# Side-chain replacements in a minibinder against a muconolactone isomerase domain-containing protein

The target is a muconolactone isomerase domain-containing protein from Hyphomicrobiales.

Target sequence: MKFLAIAKLQAPREQLAQYMPKEPAATLKLYVDGILEQFWFAENVGPVFLLSVESAEAARVALATLPLTAANLVVYDLLPLGPLVPLGKLIPAA

Starting binder sequence: SFYSAASREEFRRRMRRIAESVEEASDDGDSTELALEFLRDIFDLLSDLGSAEDRQFIRQLAQQLLFFFPDDPEVTEEVRKVLRALQ

Predicted starting complex, target first:
Amino acid sequence: MKFLAIAKLQAPREQLAQYMPKEPAATLKLYVDGILEQFWFAENVGPVFLLSVESAEAARVALATLPLTAANLVVYDLLPLGPLVPLGKLIPAA
Amino acid sequence: SFYSAASREEFRRRMRRIAESVEEASDDGDSTELALEFLRDIFDLLSDLGSAEDRQFIRQLAQQLLFFFPDDPEVTEEVRKVLRALQ
């Protein structure tokens, strides 16, 4: 299954600096492990991760390994993703 | 090809080693020095082969570093070196 994880900062950036480089290194590890498939940076929001996991629970477990999440300095909203609307529904049957 | 597959495996193994090196580092050390070591290891990695996908992920990771941790000019310069190497 795929989930978008959308970051919400819970603290000023000054409190986040102490986790450098632990946070980006943990993010890289999720990528290498195949859990974090892709990454965007939403302007004025922060990171958006595309997670490839088996369930919402597995997504939350993976995100909890990130130091900022473990410290409650960042919270991720999860949005489950389904397939695109099949083309047959967009093309009238006649 | 055989070289393409082996090169991608090696690039991903090096990425894992870089991440594990930071994970294993003492929490009582200088976080700025650890960040510079991390970024220098990433920069050295970019001299080798890597898939377009892996290189794009590293670009996004570097931008995350600038977003969350913008206040150290030495770290910021190392991030910019990584971004330039990805152009």

All structures and binding outcomes described here are computed predictions, with no experimental measurement behind them.

## Design 1: V75E

V75, in the binder's fourth helix, rests against target M20. With glutamate in its place, predicted affinity is essentially unchanged, and the starting design remains the running best. E75 has no lasting contact with the target, which suggests that this touch on M20 contributes little.

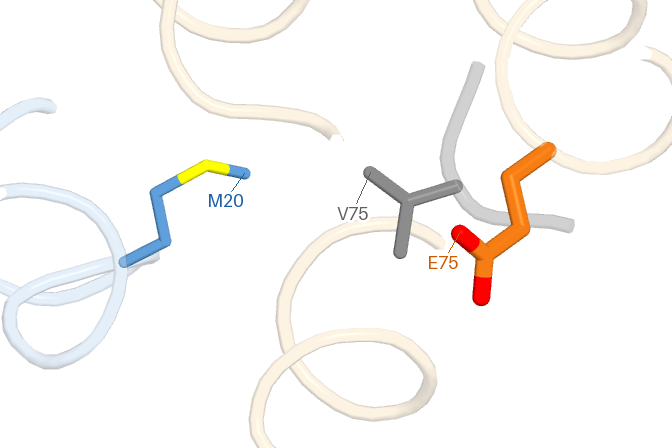
V75E beside target M20, with the old side chain in gray, the new one in orange and target residues in blue. These views use one predicted model apiece and draw its polar contacts as dashes; the text follows the consensus of the predictions, so the two can differ.

## Design 2: E23L

Binder E23, in the first helix, forms a salt bridge with target K29. The leucine replacement is predicted to bind more tightly and becomes the running best. L23 lies against target A25, A26 and K29 and makes a backbone hydrogen bond to K22, while binder E20 also reaches K29. The alanines and the lysine's aliphatic stem offer a nonpolar patch, and covering it is probably worth more than an exposed salt bridge.

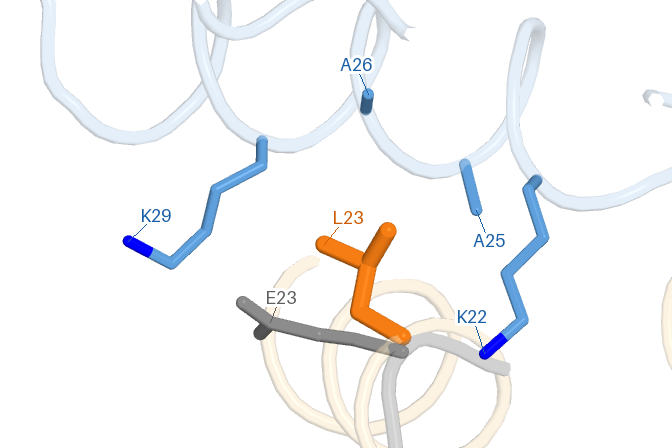
E23L with target K22, A25, A26 and K29.

## Design 3: F69E

F69, in the binder loop after helix 3, touches target L16, A17 and M20. The glutamate design comes out level with the running best in the prediction, and F69 stays. E69 keeps none of these contacts, and neighboring binder F68 loses target L9 and P47, so this edge of the interface appears forgiving.

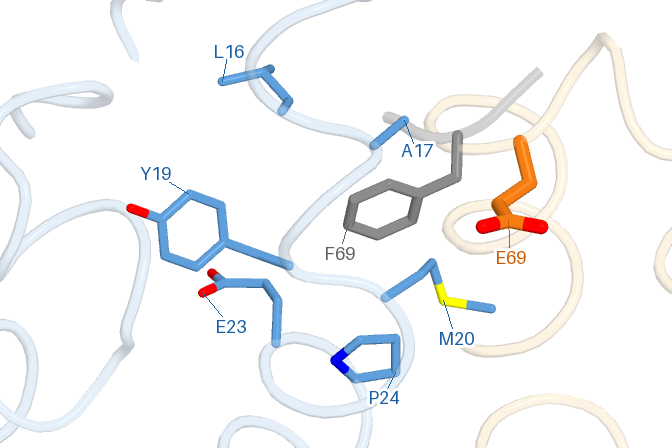
F69E with target L16, A17, M20 and nearby residues.

## Design 4: F38H

The ring of F38, in binder helix 2, covers target P21, P24, A25 and L28. Predicted affinity decreases with histidine, which is not kept. H38 makes no persistent target contact, and binder V22 loses its backbone hydrogen bond to target K22. A smaller, more polar ring is likely a poor match for this hydrocarbon surface.

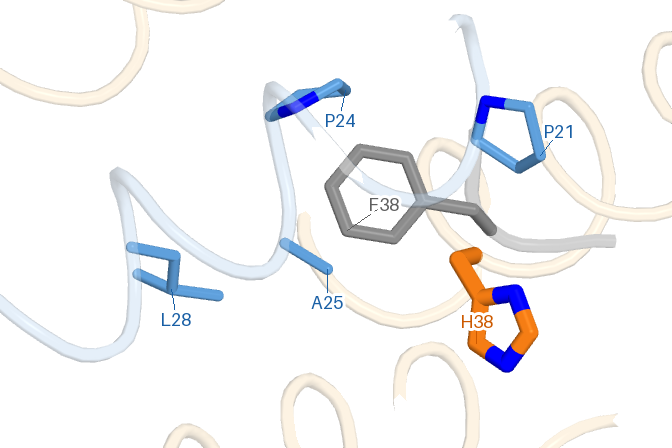
F38H with target P21, P24, A25 and L28.

## Design 5: L34V

Binder L34, a turn earlier in helix 2, sits against target P21. The valine design is a poorer predicted binder, so leucine remains. V34 still touches P21, but binder F38 no longer does, and the hydrogen bond from binder V22 to target K22 disappears. The shorter, β-branched side chain may disturb the fit around the proline.

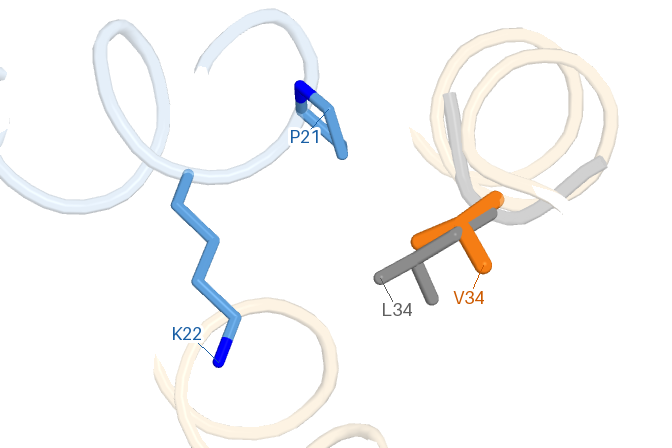
L34V with target P21 and K22.

## Design 6: A25D

Binder A25, in the loop after helix 1, hydrogen-bonds through its backbone to target K22. Aspartate leaves predicted binding about where it was and is not adopted. D25 retains the bond, as expected of a main-chain interaction, but adds no salt bridge to the lysine.

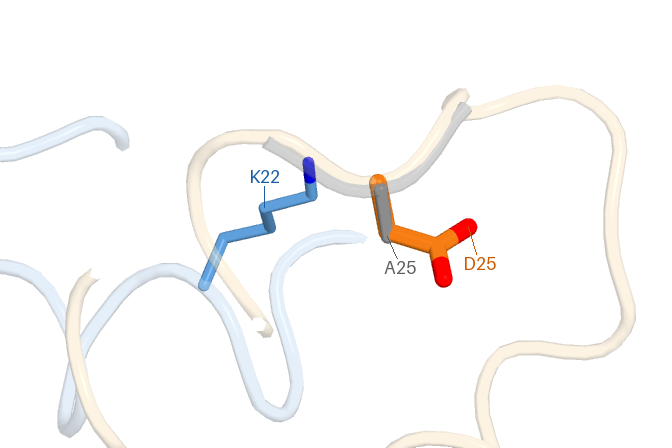
A25D beside target K22.

## Design 7: F69V

Binder F69, which contacts target L16, A17 and M20, is here replaced by valine. The prediction hardly distinguishes this design from the running best, which stands. V69 reaches only M20. Together with F69E, this suggests that the aromatic ring is dispensable.

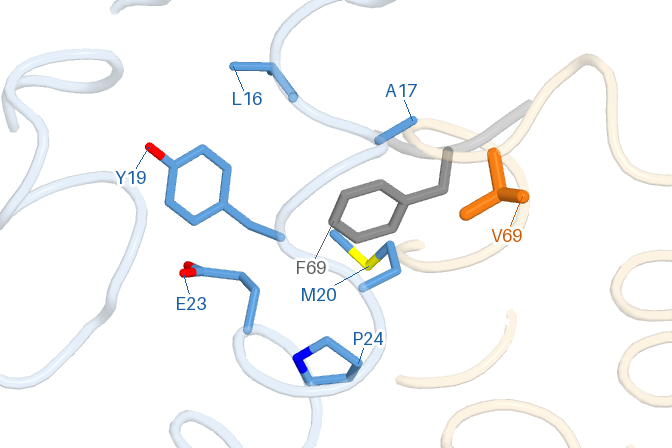
F69V with target L16, A17, M20 and nearby residues.

## Design 8: Q64M

Q64, in binder helix 3, leans on F39 in a target strand. With methionine, predicted affinity is similar, and the replacement is not carried forward. M64 spreads across target E23, P24, T27, F39 and F41. The contacts do not explain why this broader reach brings no gain.

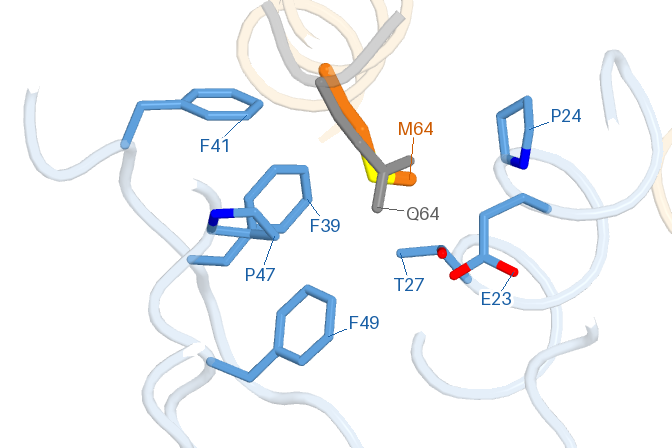
Q64M with target E23, P24, T27, F39 and F41, among others.

## Design 9: Q63D

Binder Q63, also in helix 3, has no consistent contact with the target. The aspartate design is predicted to bind about as well, leaving the running best in place. D63 does not engage the target either, which probably explains why the added charge is tolerated.

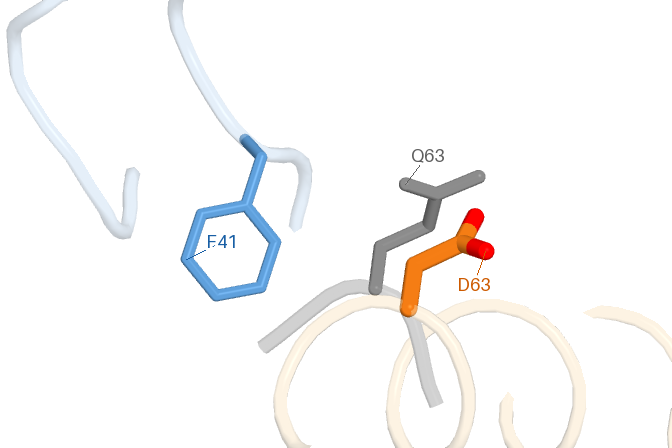
Q63D near target F41.

## Design 10: L61E

L61, midway along binder helix 3, nestles against target P24, T27 and F39. The glutamate design comes out far behind in the prediction and is discarded. The binder can no longer be placed reliably on the target, so no new contacts can be described. A likely cause is the cost of burying a carboxylate in a largely nonpolar site.

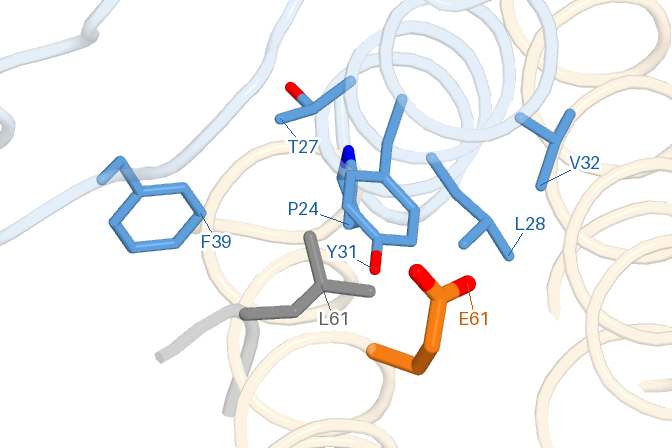
L61E laid onto the earlier design's pose, with target P24, T27, F39 and surrounding residues.

## Design 11: L23I

Binder L23 covers target A25, A26 and K29 and makes a backbone hydrogen bond to K22. Its isomer isoleucine is predicted to bind more weakly, and leucine is retained. I23 has the same partners, but binder M15 loses target Y31, and binder V22 loses its hydrogen bond to K22. Branching next to the backbone may shift how helix 1 sits, so shape seems to matter as well as hydrophobicity.

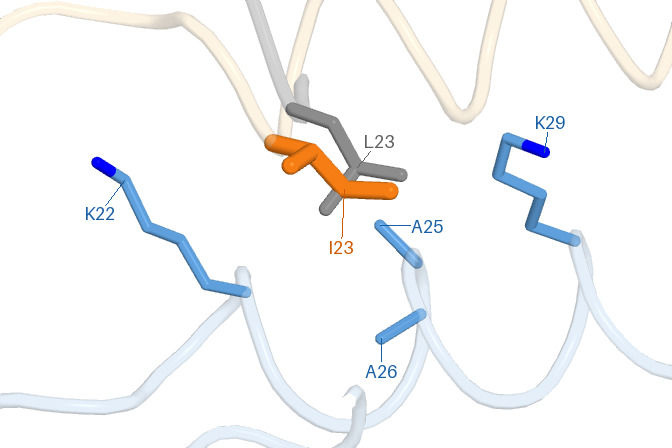
L23I with target K22, A25, A26 and K29.

## Design 12: L39E

L39, in binder helix 2, makes no regular contact with the target. Glutamate here gives a poorer predicted binder and is not kept. E39 also stays clear of the target, yet binder F38 loses target P21 and binder V22 loses its hydrogen bond to K22. The effect is presumably indirect, perhaps because the charge unsettles the binder's own helical packing.

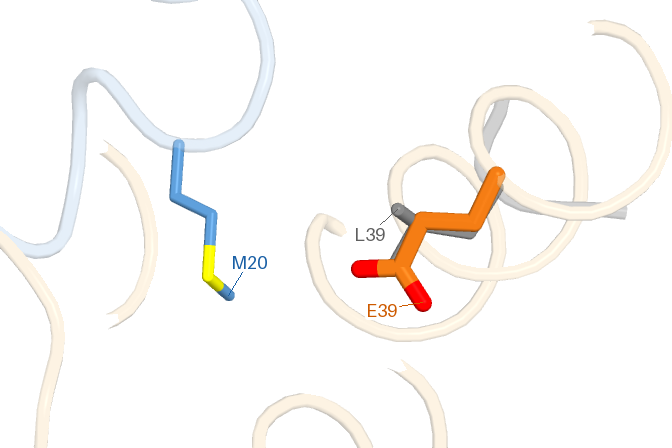
L39E near target M20.

## Design 13: D27E

Binder D27, in the loop between helices 1 and 2, forms a salt bridge with target K22. Lengthening it to glutamate makes no clear difference to predicted affinity, and aspartate stays. E27 does not hold the bridge, which suggests that this charge pair adds little.

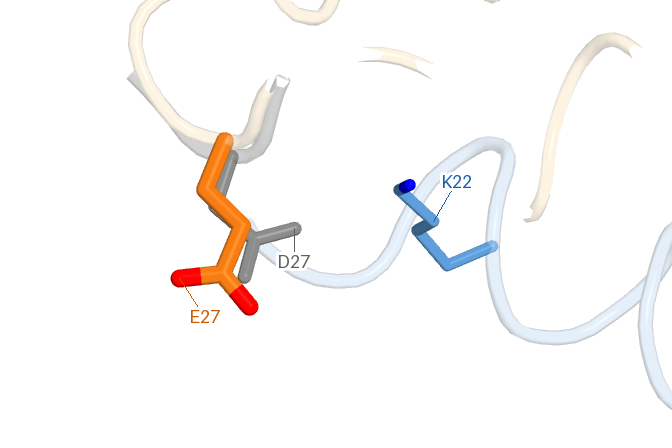
D27E beside target K22.

## Design 14: V22E

V22, in binder helix 1, touches target P21, K22 and A25 and makes a backbone hydrogen bond to K22. The glutamate design comes out roughly even in the prediction, so the running best is unchanged. E22 keeps the bond and the contacts with P21 and A25. Its methylene groups may stand in for valine.

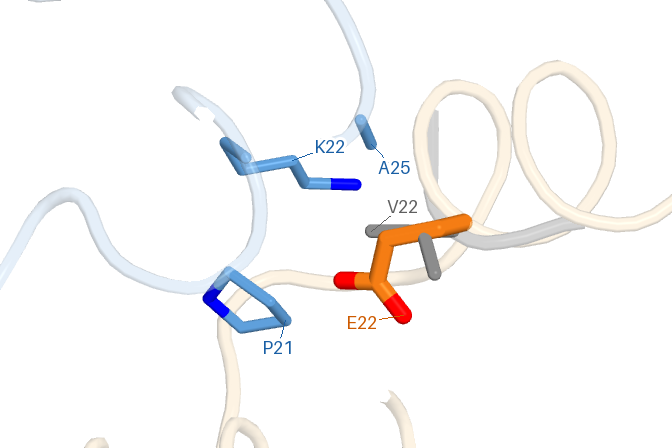
V22E with target P21, K22 and A25.

## Design 15: Q60N

Q60, in binder helix 3, lies against target F39. Predicted affinity holds steady with asparagine, which is not taken forward. N60 preserves the contact and adds a hydrogen bond to the F39 backbone, a bond that may do little more than replace one to water.

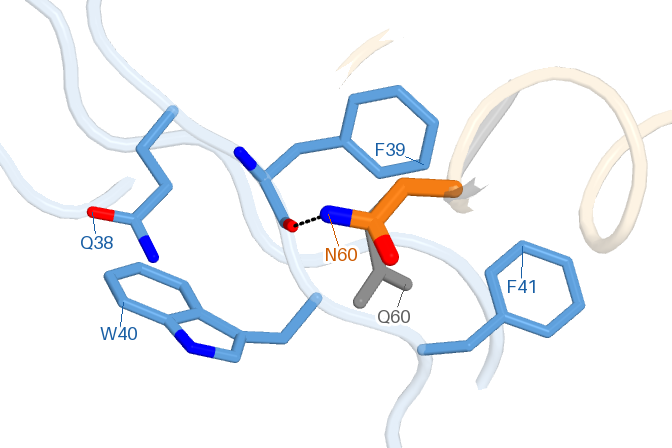
Q60N with target Q38, F39, W40 and F41.

## Design 16: F38D

Aspartate replaces binder F38, the ring over target P21, P24, A25 and L28. This design is predicted to bind more weakly, and phenylalanine remains. D38 falls out of contact with the target, and binder L34 loses P21. As with histidine, the likely problem is that a smaller polar group leaves the nonpolar patch uncovered.

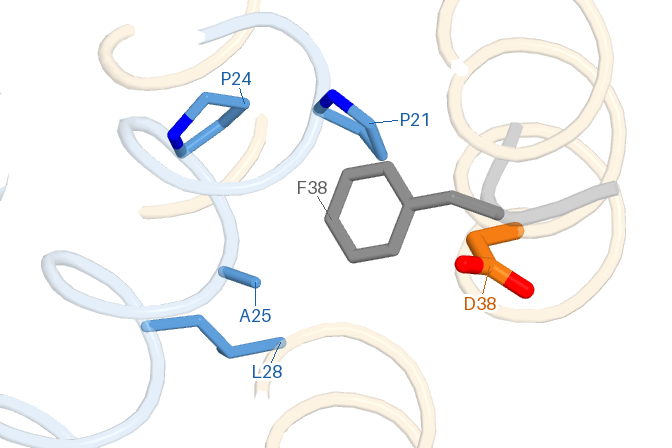
F38D with target P21, P24, A25 and L28.

## Design 17: Q64I

Binder Q64, which touches target F39, is changed to isoleucine. Predicted binding is comparable to that of the running best, so glutamine is kept. I64 still meets only F39. Since methionine is also neutral, extra hydrophobicity here seems to offer little.

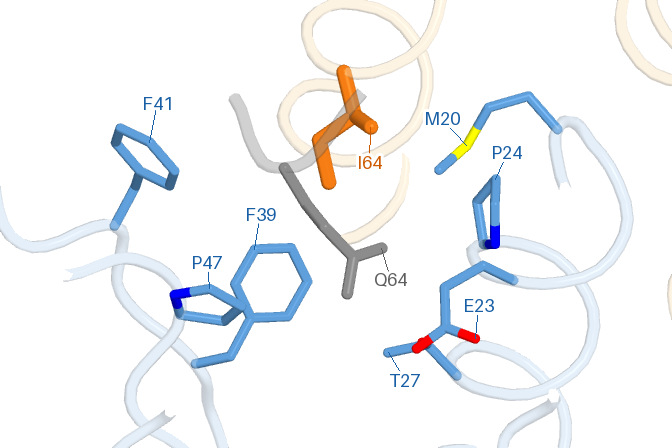
Q64I with target F39, F41 and surrounding residues.

## Design 18: A35I

A35, in binder helix 2, touches target P21. Predicted affinity increases with isoleucine, and this design becomes the running best. I35 contacts both M20 and P21. Elsewhere, binder D54 gains a backbone hydrogen bond to target Y31 and binder Q60 bonds to the target F41 backbone, while binder F38 and F68 lose some contacts. The larger side chain probably fills nonpolar space that alanine leaves open, though the wider adjustment may also contribute.

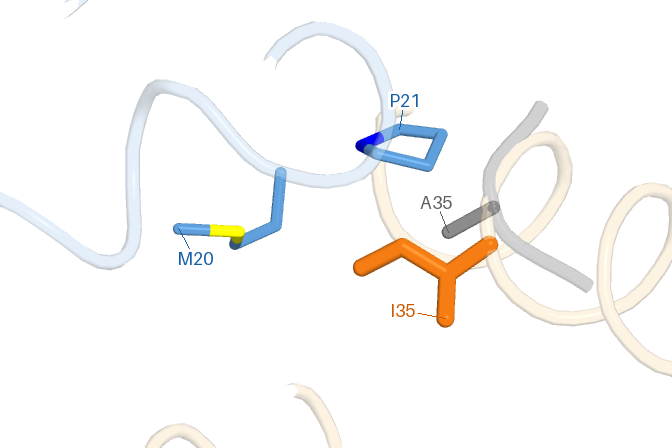
A35I with target M20 and P21.

## The final design

The best design overall carries E23L and A35I. It is a far better predicted binder than the starting design, and its interface is modelled with confidence.

Final binder sequence: SFYSAASREEFRRRMRRIAESVLEASDDGDSTELILEFLRDIFDLLSDLGSAEDRQFIRQLAQQLLFFFPDDPEVTEEVRKVLRALQ

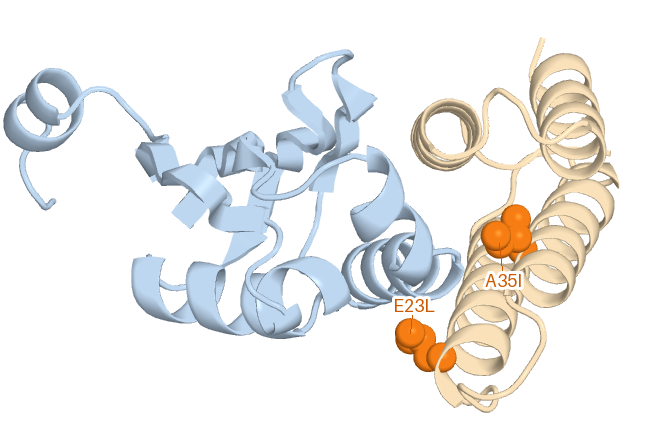
The final complex, with the target in pale blue, the binder in pale orange and the side chains that differ from the start as orange spheres.

## What this target wants from a binder

The predictions favor well-fitted nonpolar side chains along the target surface from M20 to K29. On the binder, that means leucine at 61 against target P24, T27 and F39, phenylalanine at 38 over P21, P24 and A25, leucine at 34 and isoleucine at 35 around P21, and leucine at 23 over A25, A26 and K29. Binder F57, F67 and F68 also make broad contacts, but their importance is untested.

The predictions argue against a carboxylate at binder position 61, smaller polar residues at 38, valine at 34 and isoleucine at 23. They also disfavor glutamate at 39, even though that position does not touch the target. Binder positions 22, 25, 27, 60, 63, 64, 69 and 75 tolerate the replacements tried, and an extra hydrogen bond at 60 or broader contact at 64 brings no predicted gain.